# Fitting an antibody to a surface of mixed charge and grease

How does an antibody hold a surface where charged side chains stand among oily ones? Covering oily groups frees water, but covering a charge is costly unless a polar partner is supplied. That problem arises on the helices, strands and loops of this site on an antibiotic biosynthesis monooxygenase from Actinomycetes.

Target sequence: MLVLNRFLVPPDTQDDFREQAHAALAALAGCPGYLSGRLARALEDTAAWTLVTEWESVGAYRRALGNFDVKVHATPLLARSLDEPSAFETLAAAGPGEPVTETASDRAAESWR

Starting antibody, heavy and light variable domains: VH: EVKLLESGPGLVQPSQTLSLTCTVSGFSLLDYGVSWVRQPPGKGLEWIAAILLDGIKFYNSALKSRLSINRDTSKSQVFLKMNSLQTEDTAIYFCTRDVEEGVLDYWGPGTMVTVSS VL: DIQMTQSPPSLSASLGDKVTITCQASQDVYNNVAWYQQKPGKAPRQLIRYASQLQLGTPSRFSGSGSGRDFSFSISNVASEDIASYYCLQDYDFDTFGAGTKLEIK

Here is the predicted structure of the unmutated complex.
Amino acid sequence: MLVLNRFLVPPDTQDDFREQAHAALAALAGCPGYLSGRLARALEDTAAWTLVTEWESVGAYRRALGNFDVKVHATPLLARSLDEPSAFETLAAAGPGEPVTETASDRAAESWR
Amino acid sequence: EVKLLESGPGLVQPSQTLSLTCTVSGFSLLDYGVSWVRQPPGKGLEWIAAILLDGIKFYNSALKSRLSINRDTSKSQVFLKMNSLQTEDTAIYFCTRDVEEGVLDYWGPGTMVTVSS
Amino acid sequence: DIQMTQSPPSLSASLGDKVTITCQASQDVYNNVAWYQQKPGKAPRQLIRYASQLQLGTPSRFSGSGSGRDFSFSISNVASEDIASYYCLQDYDFDTFGAGTKLEIK
């Protein structure tokens, strides 16, 4: 399960944002069921940032949001996310030189938002 | 005091769109999530959607194509829309506070939605 | 999706009896199971979380056990105020309720 948070970060606030994002990643990374995370900035638009985290399950992420360190250090940042789809089921993955691993989807027909 | 209160149209026709509002007080939507749960008359509980404190949204897979959940944190409101209503969507709709680890600790009284011609 | 198979669908008990309700998950949910009580005409109330942890205000005659896929909920010394429907919920991945068990006192 992937969580993609997208942000629009004004240039003069990027050092503060980066500091907050480091604290957010550290808090999330301490939670059971966390697999990986990355903070990244768009190469074409330096105001466009993303925080990508990977989790064992939806439930693992929901439980992480209840953690005290996550509530103090991560939730204020995550609440600044652009209002776009952020929760993604993992349907396929591959490591370096490995075959593609697929996971069946339980998803119903697409919904309108 | 923590409170949740559902409001909605009561009676709607098949194929129409349901719009429900959950108004919360005694807590911030930035601190806790909200789930929607429905119960058809004489039947069991069915979880249908959640919006969590960070704004992430989850939907019941069987209903996902028809559902939309949103919020306005400044107004302490959560909104649920359901398209293409069928008579089988007749139920009491509850909103409930979704705390850490899927705990649904405070519930609204529910609002009855009847889908009928 | 994770299914929760709850049984029995209904129970009839005498005052003072011990009753047991079971739920089976379609996959491992570890200890991520809660139990809810819904009295007639009321919203549900959580009694137990994490399979066995009593919520504040839950009488000690209620208990829960299990892990993995198999879970049990018991009421010792059934009282008239226990007339309700009972639901298990898994919250390991999304939320899925069991079909419920209606408890009646004979």
């Amino acid at each position: 399960m992937l969580v993609l948070n997208r942000f629009l970060v004004p240039p003069d606030t990027q050092d503060d944002f980066r500091e907050q994002a480091h604290a957010a990643l550290a808090a999330l990374a301490g939670c059971p069921g966390y697999l990986s995370g990355r903070l990244a900035r768009a190469l074409e638009d330096t105001a466009a940032w993303t925080l990508v985290t990977e989790w064992e399950s939806v439930g693992a992420y929901r439980r992480a949001l209840g953690n005290f360190d996550v509530k103090v250090h991560a939730t204020p940042l995550l609440a600044r996310s652009l209002d776009e789809p952020s929760a993604f089921e993992t349907l396929a993955a591959a490591g370096p030189g490995e075959p593609v691993t697929e996971t069946a989807s339980d998803r119903a027909a697409e919904s309108w938002r | 005091e923590v409170k949740l209160l559902e409001s909605g149209p009561g009676l709607v026709q098949p194929s129409q769109t349901l719009s429900l509002t959950c108004t919360v007080s005694g807590f911030s939507l930035l601190d806790y999530g909200v789930s929607w749960v429905r119960q058809p008359p004489g039947k069991g509980l069915e979880w249908i959607a959640a919006i969590l404190l960070d704004g992430i949204k989850f939907y019941n897979s069987a209903l996902k194509s028809r559902l939309s959940i949103n919020r306005d944190t400044s107004k302490s409101q959560v909104f649920l829309k359901m398209n293409s209503l069928q008579t089988e969507d007749t139920a009491i709709y509850f909103c409930t506070r979704d705390v850490e680890e899927g705990v649904l600790d405070y519930w609204g009284p529910g609002t009855m939605v009847t889908v009928s011609s | 999706d994770i299914q929760m198979t709850q049984s029995p669908p209904s129970l009839s008990a005498s005052l003072g009896d011990k009753v047991t309700i079971t739920c089976q998950a379609s996959q491992d949910v570890y200890n991520n199971v809660a139990w809810y009580q819904q009295k007639p005409g009321k919203a549900p109330r959580q009694l137990i979380r994490y399979a066995s942890q009593l919520q504040l205000g839950t009488p000690s005659r209620f208990s829960g056990s299990g892990s993995g896929r198999d879970f049990s909920f018991s009421i010792s010394n059934v009282a008239s105020e226990d007339i309700a429907s009972y639901y298990c919920l898994q919250d390991y991945d999304f939320d899925t309720f069991g079909a419920g068990t209606k408890l009646e006192i004979k």

All structures and outcomes here are computed predictions, untested by experiment. Numbering runs sequentially along each chain, and antibody residues are marked heavy or light. Each candidate is made from, and compared with, the working design, the best so far.

## 1. Heavy L30T and light N32Y

Heavy Leu30 grazes the target's Thr75 and Ala79, and light Asn32 hydrogen-bonds to its Arg63. What follows from L30T and N32Y together?

The candidate ranks higher and becomes the working design. Thr30 makes no lasting contact, Tyr32 lies against Arg63, and heavy Asp54 stops packing against the target's Tyr61. An aromatic ring probably suits arginine's flat charged group, though either substitution could supply the gain.

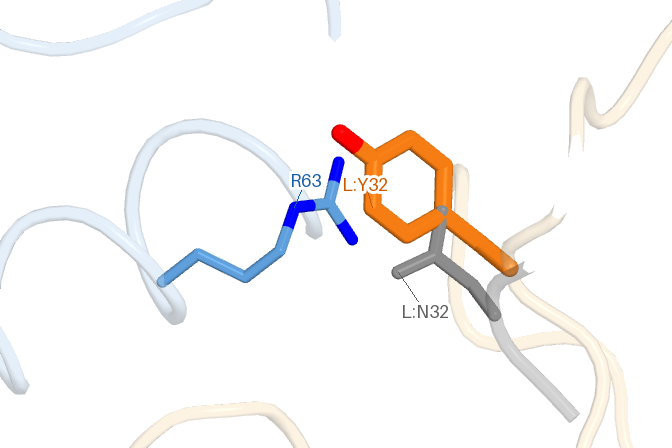
Light N32Y beside Arg63, with the old side chain gray, the new one orange and the target's residue blue. Throughout, dashed lines are the polar contacts of just the one model drawn; the discussion ignores those that don't recur across predictions.

## 2. Heavy D54A and I56V, light Y32R

Heavy Asp54 hydrogen-bonds to the target's Tyr61 and touches Leu65 and Leu78. Heavy Ile56 rests on target Val3, Tyr61 and Ala87, and light Tyr32 on Arg63. How do D54A, I56V and Y32R fare?

The candidate is far inferior by the score, and no reliable complex emerges. A lost hydrogen bond, thinner packing and one arginine facing another are all plausible causes.

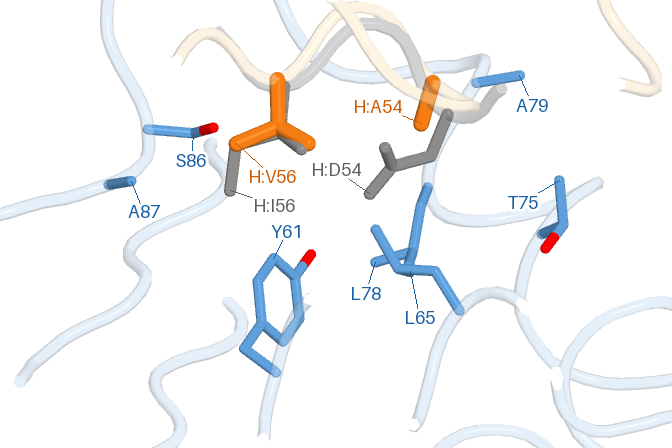
Heavy D54A and I56V near target Tyr61, Leu65, Leu78 and Ala87.

## 3. Light F94P and D95Q

Light Phe94 covers the target's Val58, while light Asp95 forms a salt bridge with its Arg62. What do F94P and D95Q do to this loop?

The candidate ranks far lower, with no dependable placement of the antibody. Proline restricts the backbone and glutamine lacks the charge to pair with arginine, so either may be responsible.

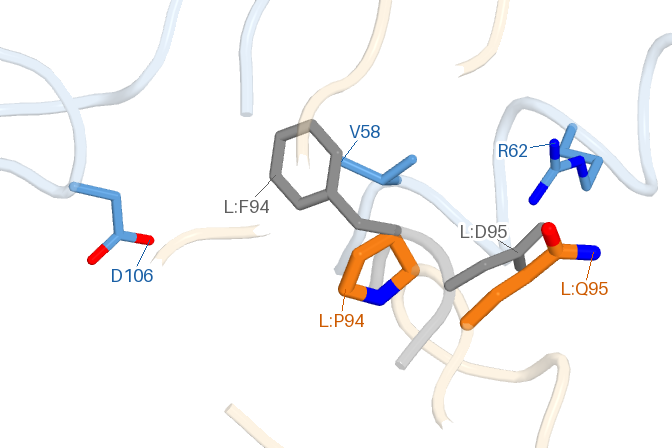
Light F94P and D95Q near target Val58, Arg62 and Asp106.

## 4. Light F94L

Light Phe94 still sits against the target's Val58. What happens with F94L alone?

The modelled interface improves, and the substitution is kept. Leu94 preserves the contact, and neighboring light Asp93 now packs against Val58 too. A smaller, branched hydrophobic group likely lets the loop settle more closely.

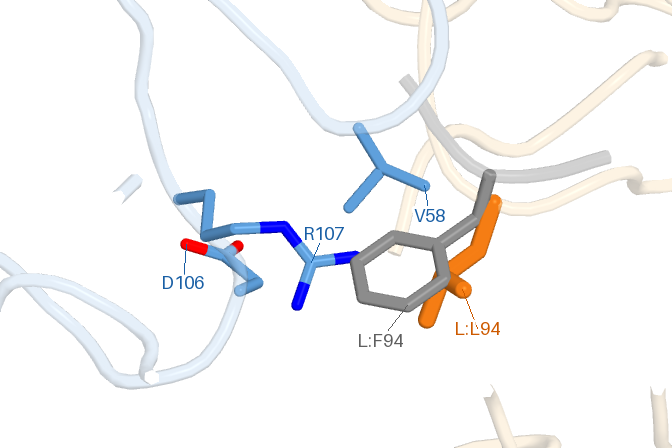
Light F94L near target Val58, Asp106 and Arg107.

## 5. Heavy V99S and light Y30K

Neither heavy Val99 nor light Tyr30 touches the target consistently. Do V99S and Y30K make a difference?

The rank is about the same, so the working design stays. Ser99 remains out of contact, while Lys30 forms a salt bridge with the target's Glu56. Such a pair may gain little over leaving both charges in water.

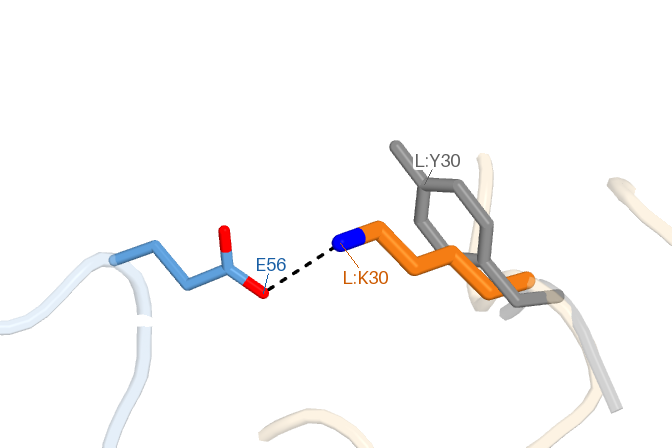
Light Y30K beside target Glu56.

## 6. Heavy L52F and D54Y, light Y32N

Heavy Leu52 lies on the target's Arg62 and Leu65, heavy Asp54 contacts Tyr61, Leu65 and Leu78, and light Tyr32 meets Arg63. Where do L52F, D54Y and the reversion Y32N lead?

The modelled interface deteriorates sharply. Tyr54 adds contacts with target Ser86 and Ala79, and Asn32 hydrogen-bonds to Arg63 again, but Phe52 loses Leu65. Nearby, heavy Leu53, Ile56 and Lys57 lose target Thr75, Val3 and Asp83, respectively. Two new rings may crowd this loop, although the reversion could also contribute.

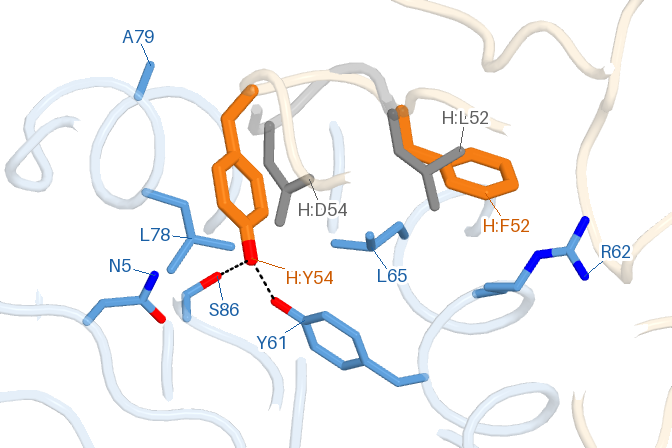
Heavy L52F and D54Y near target Tyr61, Arg62, Leu65, Leu78 and Ser86.

## 7. Heavy E100D and light Q55E

Heavy Glu100 touches the target's Gly66 and pairs with its Lys71, whereas light Gln55 has no stable contact. What is the effect of E100D with Q55E?

This candidate ranks much lower. The shorter Asp100 keeps Gly66 but loses the salt bridge, and Glu55 stays off the target. Heavy Lys64 also approaches the like-charged target Arg107. These contacts do not clearly explain so large a drop.

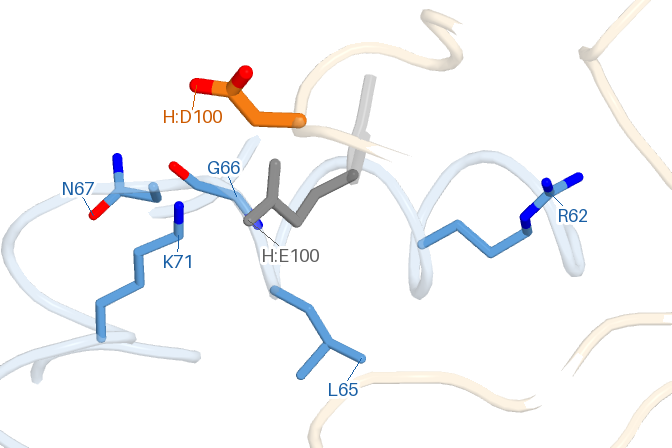
Heavy E100D near target Gly66 and Lys71.

## 8. Light Y50E

Light Tyr50 makes no regular contact with the target. Does Y50E, which trades a ring for an acid, matter?

The score is essentially unchanged, and the substitution is left behind. Glu50 finds no partner either, suggesting that added negative charge achieves little at this distance from the target's basic residues.

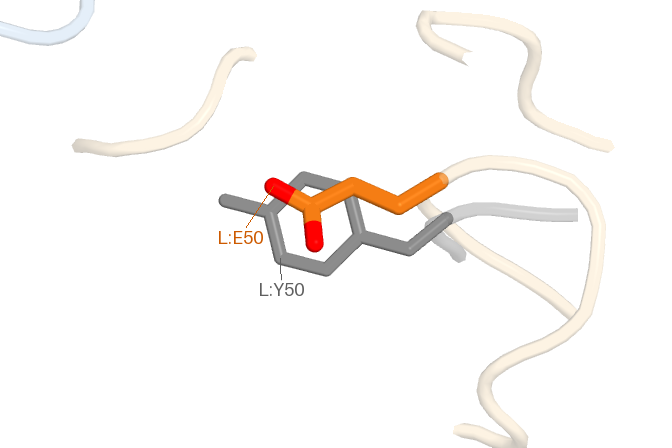
Light Y50E, with no target residue close enough to draw.

## 9. Heavy L53H and light Y92F

Heavy Leu53 rests on the target's Leu65 and Thr75. Light Tyr92 packs against target Ser57, and its backbone hydrogen-bonds to Ser57 and Gly59. How do L53H and Y92F compare?

The candidate is inferior by the score. Phe92 retains all of tyrosine's contacts, while His53 keeps its packing and adds hydrogen bonds to Thr75 and the Leu65 backbone. Burying a polar ring may cost more than those bonds repay, but the missing tyrosine hydroxyl cannot be ruled out.

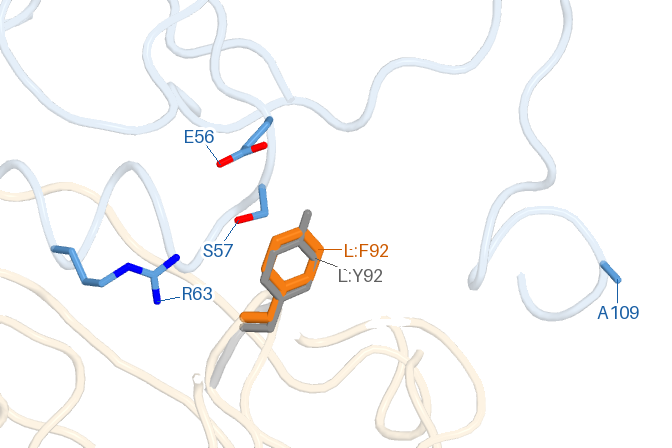
Light Y92F near target Glu56, Ser57 and Arg63.

## 10. Heavy V99S and E100D

Heavy Val99 has no settled contact, and heavy Glu100 reaches the target's Gly66 and Lys71. What comes of pairing V99S with E100D?

The rank hardly moves, and neither is kept. Ser99 stays clear of the target, and Asp100 only brushes Arg63 and Gly66. The Lys71 salt bridge thus seems dispensable, which casts suspicion on Q55E, or its combination with E100D, in candidate 7.

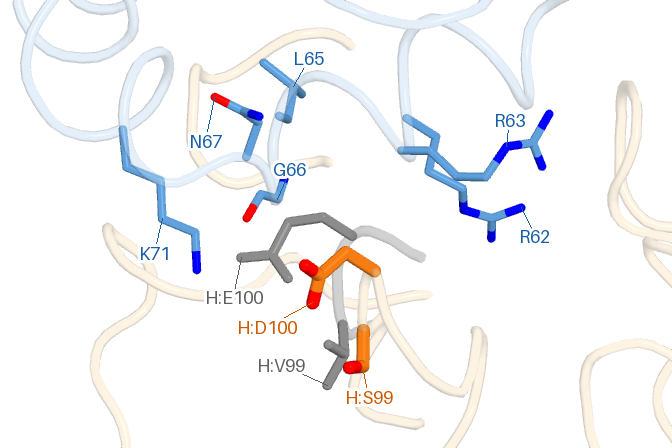
Heavy V99S and E100D near target Arg63, Gly66 and Lys71.

## 11. Heavy L53R and D54E, light Y92L

Heavy Leu53 and Asp54 together contact the target's Tyr61, Leu65, Thr75 and Leu78, while light Tyr92 holds Ser57 and Gly59. What results from L53R, D54E and Y92L?

The candidate ranks far lower and yields no trustworthy binding arrangement. Long charged side chains may fit poorly on this largely nonpolar patch, though losing the light-chain ring could matter too.

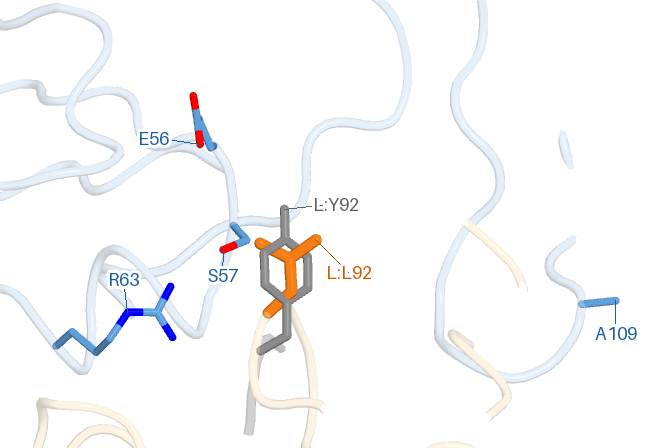
Light Y92L near target Glu56, Ser57 and Arg63.

## 12. Heavy V99S, L104I and D105A

Heavy Val99, Leu104 and Asp105 all belong to CDR-H3, and none touches the target steadily. How does the complex respond to V99S, L104I and D105A?

The candidate is superior by the score, and all three carry forward. Ser99 and Ile104 just reach the target's Gly66 and Arg62, respectively, and Ala105 makes no contact.

The antibody also shifts. Heavy Thr30 meets target Ala79, and heavy Asp31 and Tyr32 engage Lys71. Heavy Asp54 leaves Leu65, and the salt bridges from heavy Lys57 to Asp83 and Glu100 to Lys71 disappear. The gain is probably indirect, through loop shape, and cannot be assigned to one substitution.

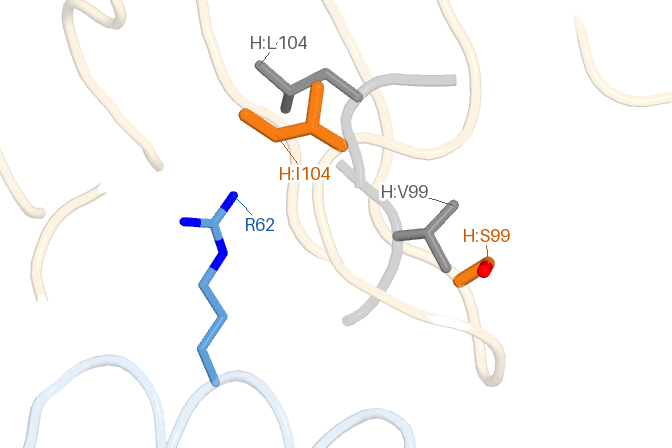
Heavy V99S and L104I near target Arg62.

## 13. Heavy D54I

Heavy Asp54 now hydrogen-bonds to the target's Asn5 and Tyr61 and packs against Tyr61 and Leu78. Which way does D54I move the result?

The modelled interface deteriorates. Ile54 touches target Leu65, Thr75 and Leu78 but can form neither hydrogen bond. Heavy Thr30, Tyr32 and Leu52 also lose packing, although Glu100 regains Lys71. Despite its oily surroundings, this position appears to favor a short polar anchor.

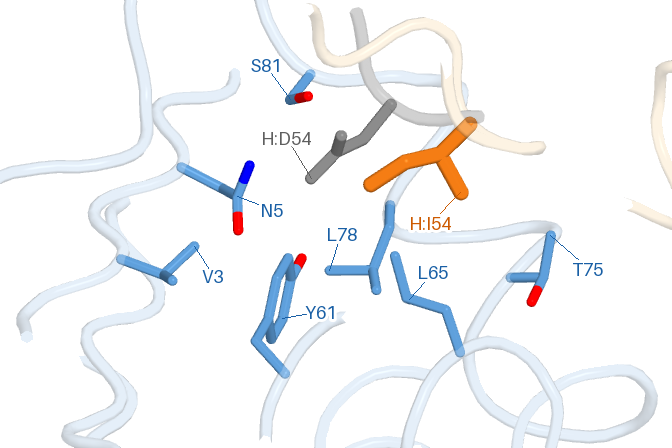
Heavy D54I near target Asn5, Tyr61, Leu65, Thr75 and Leu78.

## 14. Heavy E100D

Heavy Glu100 now only skims the target's Gly66 and Lys71. What does E100D do by itself?

The candidate ranks about level and is not adopted. Asp100 grazes Gly66, heavy Ser99 picks up target Leu65 and Lys71, and heavy Phe58 replaces Val103 against Arg62. With so little contact of its own, the acid's length seems unimportant here.

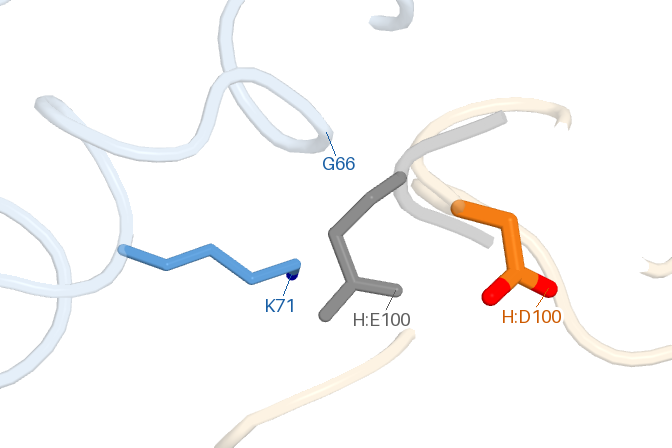
Heavy E100D near target Gly66 and Lys71.

## 15. Heavy V103I and light Y30K

Heavy Val103 leans on the target's Arg62, and light Tyr30 has no persistent contact. What do V103I and Y30K bring?

The score shows little change, and the working design stands. Ile103 loses Arg62, while Lys30 again pairs with target Glu56. Both effects may be small, or they may cancel.

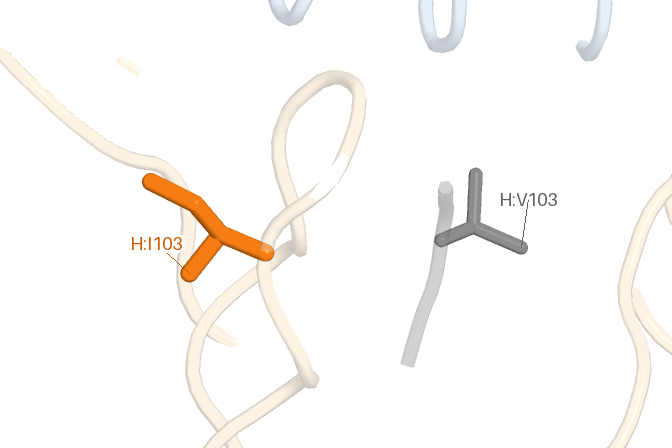
Heavy V103I, with the old antibody laid onto the new pose and no target residue close enough to draw.

## What the predictions favor

Candidate 12 is the best overall, ranking far above the start with a confidently predicted interface. It carries heavy L30T, V99S, L104I and D105A, and light N32Y and F94L.

Its sequences: VH: EVKLLESGPGLVQPSQTLSLTCTVSGFSLTDYGVSWVRQPPGKGLEWIAAILLDGIKFYNSALKSRLSINRDTSKSQVFLKMNSLQTEDTAIYFCTRDSEEGVIAYWGPGTMVTVSS VL: DIQMTQSPPSLSASLGDKVTITCQASQDVYNYVAWYQQKPGKAPRQLIRYASQLQLGTPSRFSGSGSGRDFSFSISNVASEDIASYYCLQDYDLDTFGAGTKLEIK

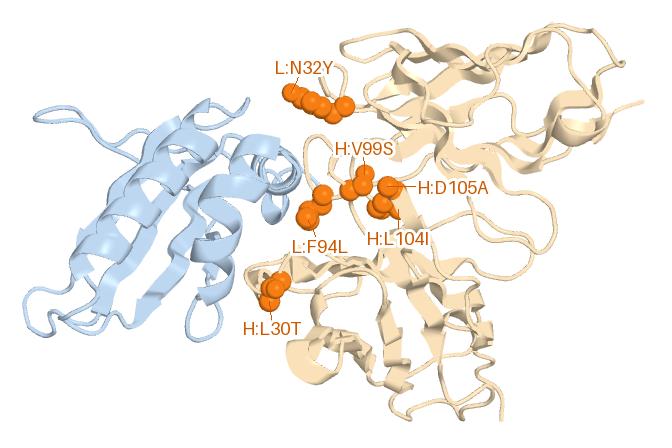
The final complex, with the target pale blue, the antibody pale orange and side chains that differ from the start as orange spheres.

The predictions favor compact hydrophobic side chains at heavy 52, 53 and 56, covering the target's Val3, Tyr61, Leu65, Leu78 and Ala87. Among them, heavy Asp54 supplies hydrogen bonds to Asn5 and Tyr61. Target Val58 is covered by heavy Phe58 and light position 94, where leucine outranks phenylalanine.

The target's arginines are met by acids: heavy Asp98 and light Asp95 for Arg62, light Asp91 for Arg63, and light Asp93 for Arg107. Light Tyr32 adds a ring against Arg63, and the backbone of light Tyr92 holds Ser57 and Gly59. Many of these contacts are never varied alone, so their individual worth is uncertain.

The predictions argue against replacing heavy Asp54 and, less directly, against bulky rings or long charged groups at heavy 52 to 54, or proline and loss of charge at light 94 and 95. Peripheral salt bridges to Glu56 or Lys71 appear to add little, whereas CDR-H3 residues with almost no contact may still shape how the antibody sits.